Designing a minibinder for a stramenopile peptidylprolyl isomerase

Target, a peptidylprolyl isomerase from Stramenopiles: MGHREKEYSALDLKAGEVQVEVFVAGDGVNYPRKGQTVVVHYTAYLQDGKKFDSSRDRDKPFKFKLGAEQVIPGLDEGIERLCMKERAKIYIPADKAYGKRGFPGLYPFLYLPPNTNLVFDIELVTFK

Starting binder, 63 residues: QSPFSTMPVSPKTVEELEEKLKKNPKLDKKYEKFVNGEIEELPEDVQEFKRKFFEKVDKEIQQ

The site has a hydrophobic pocket lined by target Y42, F62, I72, L75 and F120, with target loops around Q70 and from A97 to Y111. The starting binder places P8 in the pocket, while its three helices meet the surrounding surface. All structures and binding effects here are computed, with no experimental measurement behind them.

Mutations are always in the binder. Each variant is compared with the parent sequence, the best design so far, which changes only where stated.

Is M7P with I61L predicted to be affinity-enhancing, affinity-reducing or affinity-neutral?

Result: Affinity-enhancing in prediction, and this becomes the parent sequence. Loop residue M7 lay against target F62, whereas P7 grazes Y42, D53, F62 and Y98. In helix 3, L61 keeps isoleucine's contacts with target F62, F64 and Q70. The binder shifts, bringing helix 1 further onto target F103. Proline may stiffen the loop, but neither mutation can be credited alone.

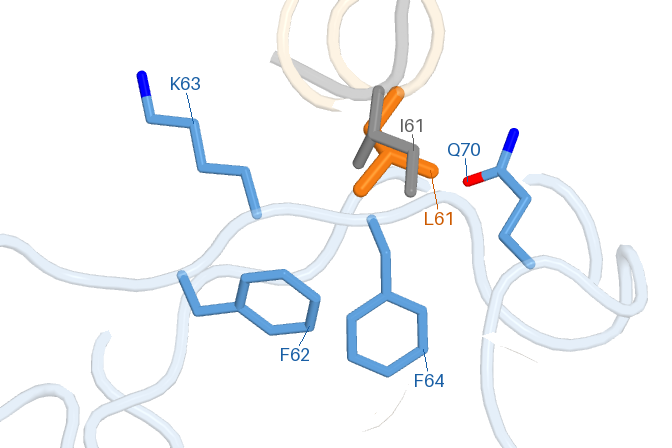
I61L beside target F62, F64 and Q70, with the old side chain gray, the new one orange and target residues blue. Here and below, any dashes link polar atoms that lie close in one sampled model; the text goes by what most predictions agree on, which may be fewer bonds.

Do S10R, Y31L and V35Y together rate as positive, negative or null for predicted affinity?

Result: Strongly negative, most likely, with no reliable placement of the binder. Loop residue S10 hydrogen-bonded to the backbone of target E69 and Q70. In helix 2, Y31 bonded to the backbone of target G105 through Y107, and V35 brushed Y107. Arginine may be too long for serine's niche and leucine has no hydroxyl, though the effects are not separable.

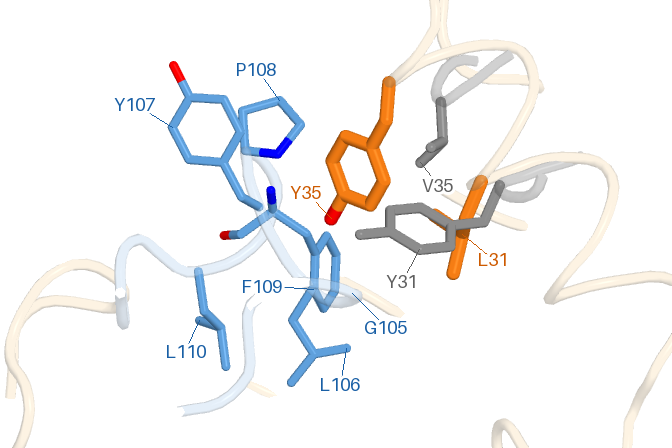
V35Y and Y31L, laid onto the parent pose, near target G105 through L110.

Do S2P, K50S and D58Y make the modelled association less stable?

Result: No, it is predicted to become more stable, and all three are kept. Position 2 makes no lasting contact either way. In helix 3, K50 lay against target F109 and L110, while S50 hydrogen-bonds to the G105 backbone in a shifted pose. Y58 reaches target F62, which aspartate did not. That added aromatic packing is one plausible contributor.

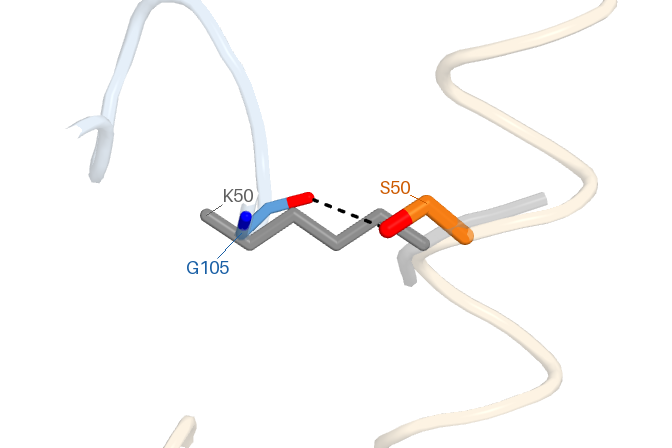
K50S near target G105, with the old binder laid onto the new pose.

Would you expect P8I with E41K to destabilise the complex?

Result: Yes, the complex is predicted to be severely destabilised, and no dependable pose emerges. P8 nestled among target Y42, I72, L75 and F120, with a backbone hydrogen bond to I72. Loop residue E41 rested on target Y107. This enzyme family recognises proline, so isoleucine may fit poorly, but the charge reversal could also matter.

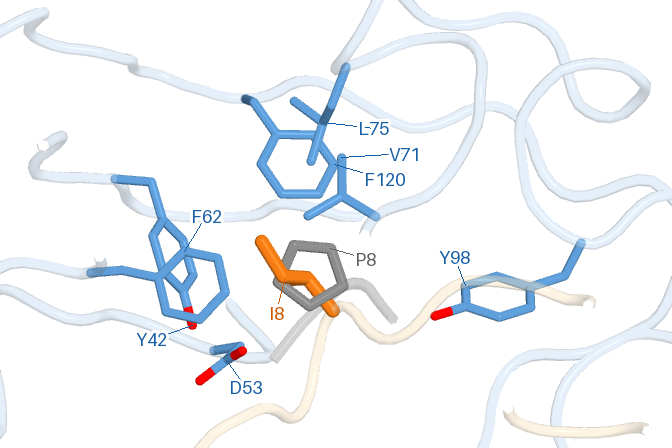
P8I among target Y42, F62, V71, L75, Y98 and F120.

Is the L17F and E41R variant predicted to bind better or worse than the parent sequence?

Result: Far worse in prediction, with no trustworthy pose. L17 in helix 1 had no regular target contact, so a larger ring might disturb the binder's own packing. E41, beside target Y107, has now turned positive in two much weaker variants, which is suggestive, although neither isolates it.

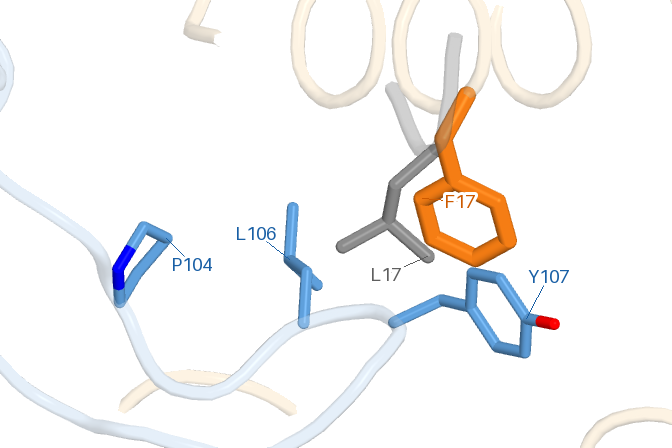
L17F with target P104, L106 and Y107.

If the parent sequence acquired F34Y and S50I, which way would predicted binding move?

Result: Probably nowhere, so neither is kept. In helix 2, F34 touched target Y107 and Y111, whereas Y34 meets P104. I50 trades serine's hydrogen bond for nonpolar contact with target G105 and L106. A few contacts disappear elsewhere, so gains and losses may cancel.

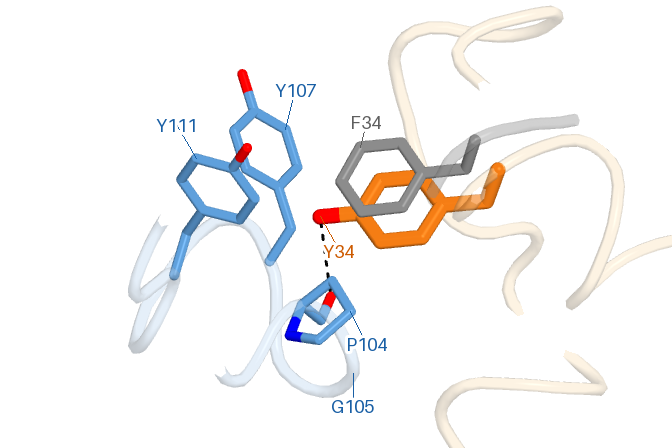
F34Y near target P104, G105, Y107 and Y111.

Are S5L, F34E and E40K together expected to enhance affinity, reduce it or leave it alone?

Result: They are predicted to reduce it sharply, and the binder's position becomes uncertain. Loop residue S5 hydrogen-bonded to target R58, F34 sat against Y107 and Y111, and loop residue E40 skimmed Y107. Putting a charge in that aromatic cluster could be costly, as could leucine's bulk beside R58.

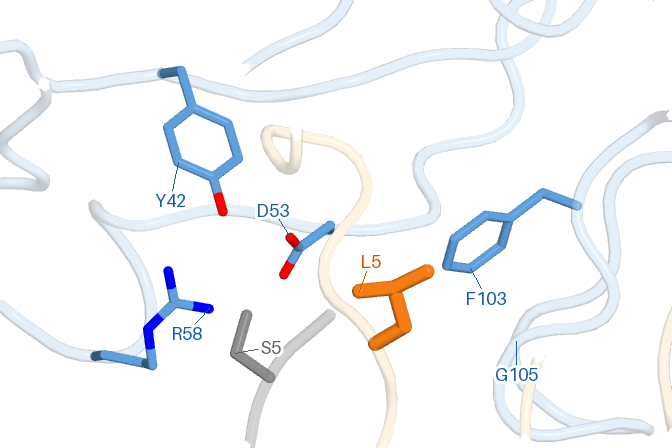
S5L, laid onto the parent pose, near target Y42, D53 and R58.

Is F54Y positive, negative or null for predicted affinity?

Result: Positive, most likely, and it joins the parent sequence. This helix 3 ring stays on target F103 and exchanges G105 for L106. Binder F4 also gains contact with target L106, and binder L42 with G105. No new hydrogen bond appears, so the benefit may come from a snugger fit around this target loop.

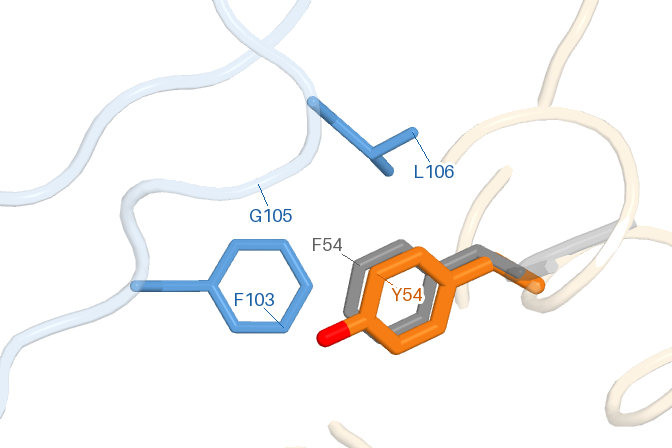
F54Y beside target F103, G105 and L106.

Does L42D make the computed association less stable?

Result: Yes, it is predicted to become less stable. Loop residue L42 covered target G105 and Y107, but aspartate retains only Y107. Binder S50 also loses packing against G105, although binder Q47 gains a hydrogen bond to the Y107 backbone. A short, charged side chain probably covers this uncharged surface less well.

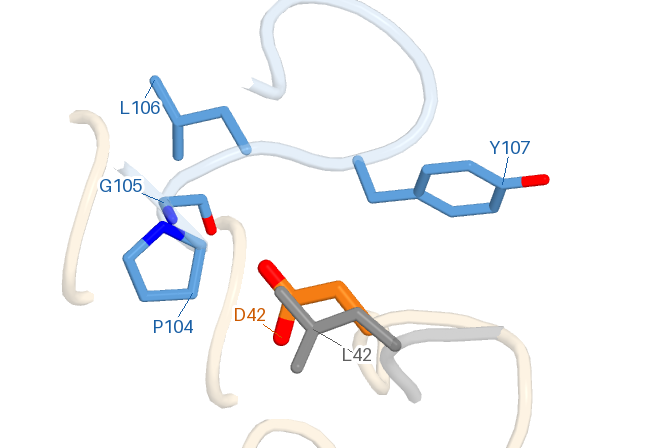
L42D near target P104 through Y107.

Would you expect F4V, E18A and Q63M to destabilise the complex?

Result: Yes, the complex is likely destabilised in the model. Each mutation gives something up. V4 no longer reaches target L106 and F109, A18 in helix 1 loses the salt bridge to target R101, and terminal M63 lacks the backbone hydrogen bond to target K63. Their shares of the loss are unknown.

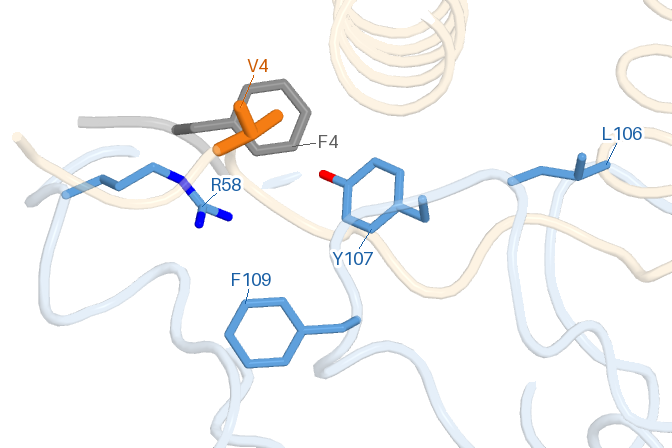
F4V with target R58, L106, Y107 and F109.

Should the P7S and Q47E variant bind better or worse, according to the prediction?

Result: Predicted binding drops steeply, leaving no credible pose. P7 lay against target F62, and Q47 in helix 3 against Y107. Serine may loosen the loop just before P8, while glutamate brings charge to an aromatic surface. Either could be responsible.

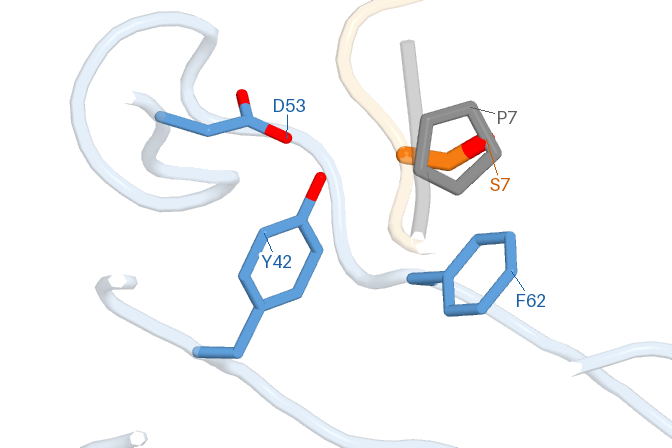
P7S near target Y42, D53 and F62.

Were the parent sequence to acquire P3N, T6I and P7M, where would predicted binding go?

Result: Downward, most likely. Loop position 3 stays clear of the target. I6 still touches target L106 and L110, M7 still touches F62, and both gain backbone hydrogen bonds to D53. However, binder L42 and S50 lose packing on target G105, and binder L61 leaves F62. Removing two prolines may cost more in rigidity than the new bonds repay.

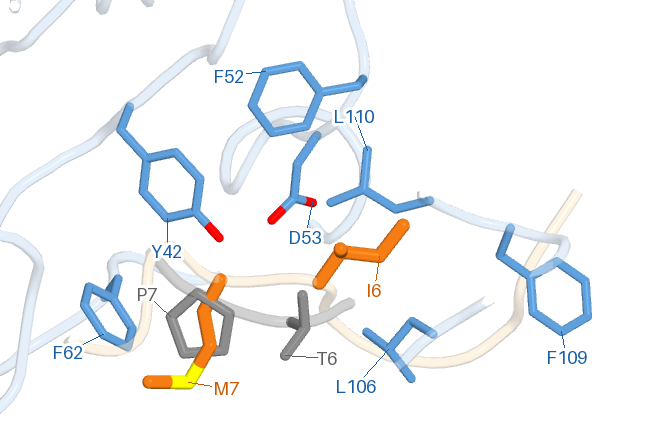
T6I and P7M near target D53, F62, L106 and L110.

How does P11W classify in prediction: affinity-enhancing, affinity-reducing or affinity-neutral?

Result: Strongly affinity-reducing in prediction. At the start of helix 1, P11 tucked against target I72, P73 and Y98. Tryptophan lies against target R101 and P104 instead, and binder V14 loses Y98 and R101. The large ring probably cannot fit the recess that proline filled.

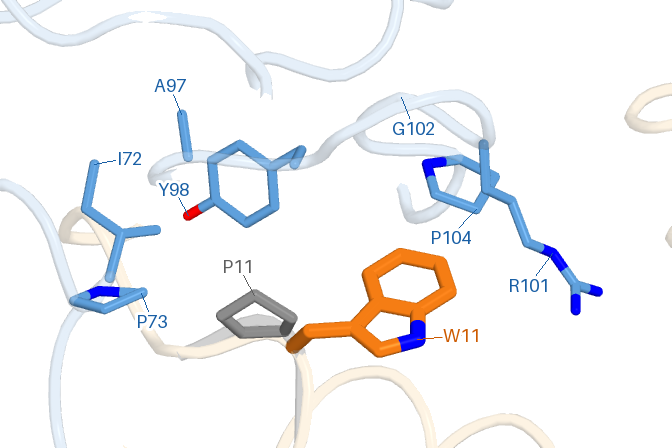
P11W with target I72, P73, Y98, R101 and P104.

Do E15K, S50R and L61I rate as positive, negative or null for predicted affinity?

Result: Negative, most likely. In helix 1, K15 forfeits glutamate's salt bridge to target R101 and places like charges close together. R50 adds a hydrogen bond to the target P104 backbone, and I61 adds contact with F64. The charge reversal is a reasonable suspect, but it is not tested alone.

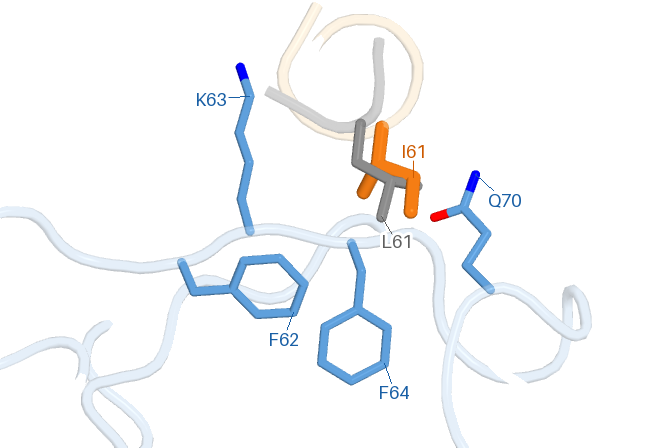
L61I beside target F62, F64 and Q70.

Does L61S make the modelled association less stable?

Result: Yes, it is predicted to become much less stable. Leucine lay across target F62 and Q70, whereas serine only brushes Q70. Binder S10 also loses its backbone hydrogen bond to Q70, and binder F4 leaves L106. A sizeable hydrophobic group here seems to steady the wider interface.

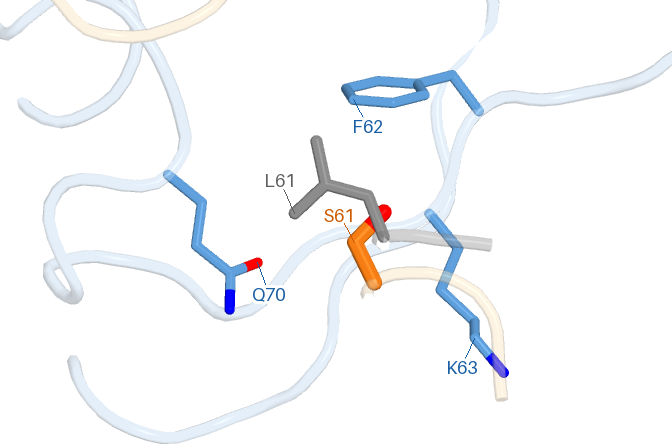
L61S near target F62, K63 and Q70.

Would you expect F34I, L42I and Q62W to destabilise the complex?

Result: Yes, severe destabilisation is predicted, with no convincing pose. F34 and L42 together covered target P104, G105, Y107 and Y111. Q62, ending helix 3, touched target F62 and hydrogen-bonded to the K63 backbone. The isoleucines preserve hydrophobicity but may have the wrong shape, and tryptophan may crowd its neighbours.

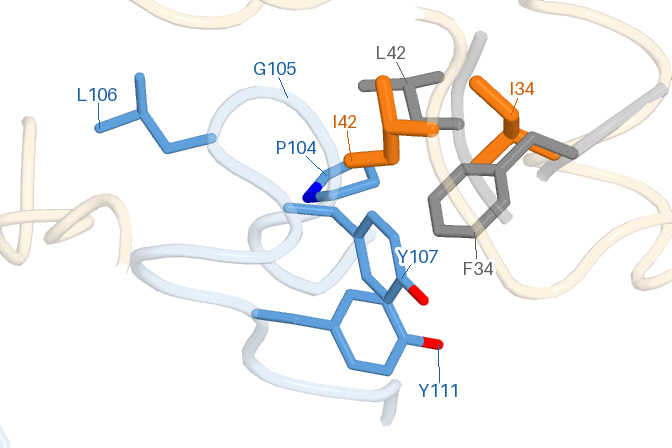
L42I and F34I, laid onto the parent pose, near target P104, G105, Y107 and Y111.

Is the S5A variant predicted to bind better or worse than the parent sequence?

Result: Better, as predicted binding improves, and the mutation is kept. Alanine stays against target R58 but gives up serine's hydrogen bond to it. That bond appears dispensable, though the contacts do not explain the gain.

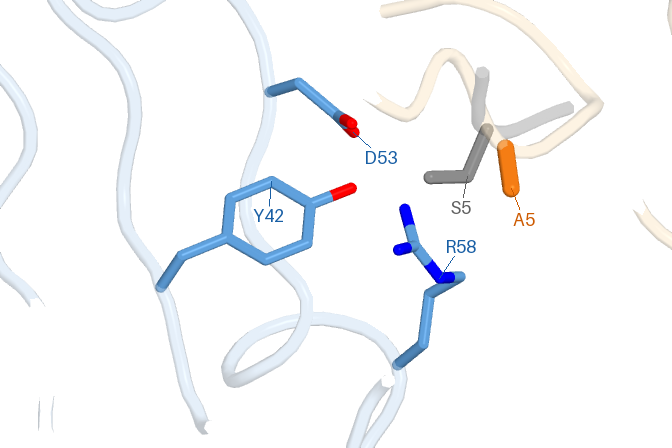
S5A near target Y42, D53 and R58.

The best design carries S2P, S5A, M7P, K50S, F54Y, D58Y and I61L. It is predicted to bind far better than the start, with a confidently modelled interface.

Final binder: QPPFATPPVSPKTVEELEEKLKKNPKLDKKYEKFVNGEIEELPEDVQEFSRKFYEKVYKELQQ

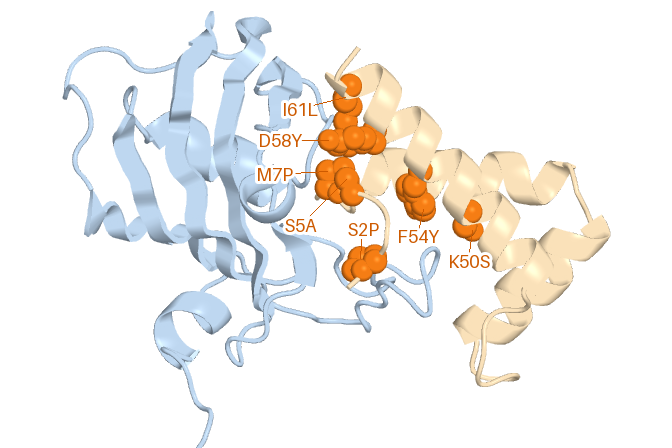
The final complex, target pale blue and binder pale orange, with side chains that differ from the start as orange spheres.

The predictions favor a proline-rich binder loop, with P8 in the pocket, P7 on target F62, and S10 hydrogen-bonded to the backbone of target E69 and Q70. Single mutations give the clearest preferences: compact proline at 11, hydrophobic leucine at 42 and 61, tyrosine at 54 against target F103 and L106, and alanine at 5.

With less certainty, since they change only in combination, the predictions favor rings at binder positions 4 and 34 against the target's long loop, tyrosine at 58 on target F62, and glutamates at 15 and 18 near target R101. Position 50 seems more tolerant. Avoid bulk at 11, charge in place of L42 and a small polar residue at 61, and be wary of positive charge at 41 or of replacing P7 or P8.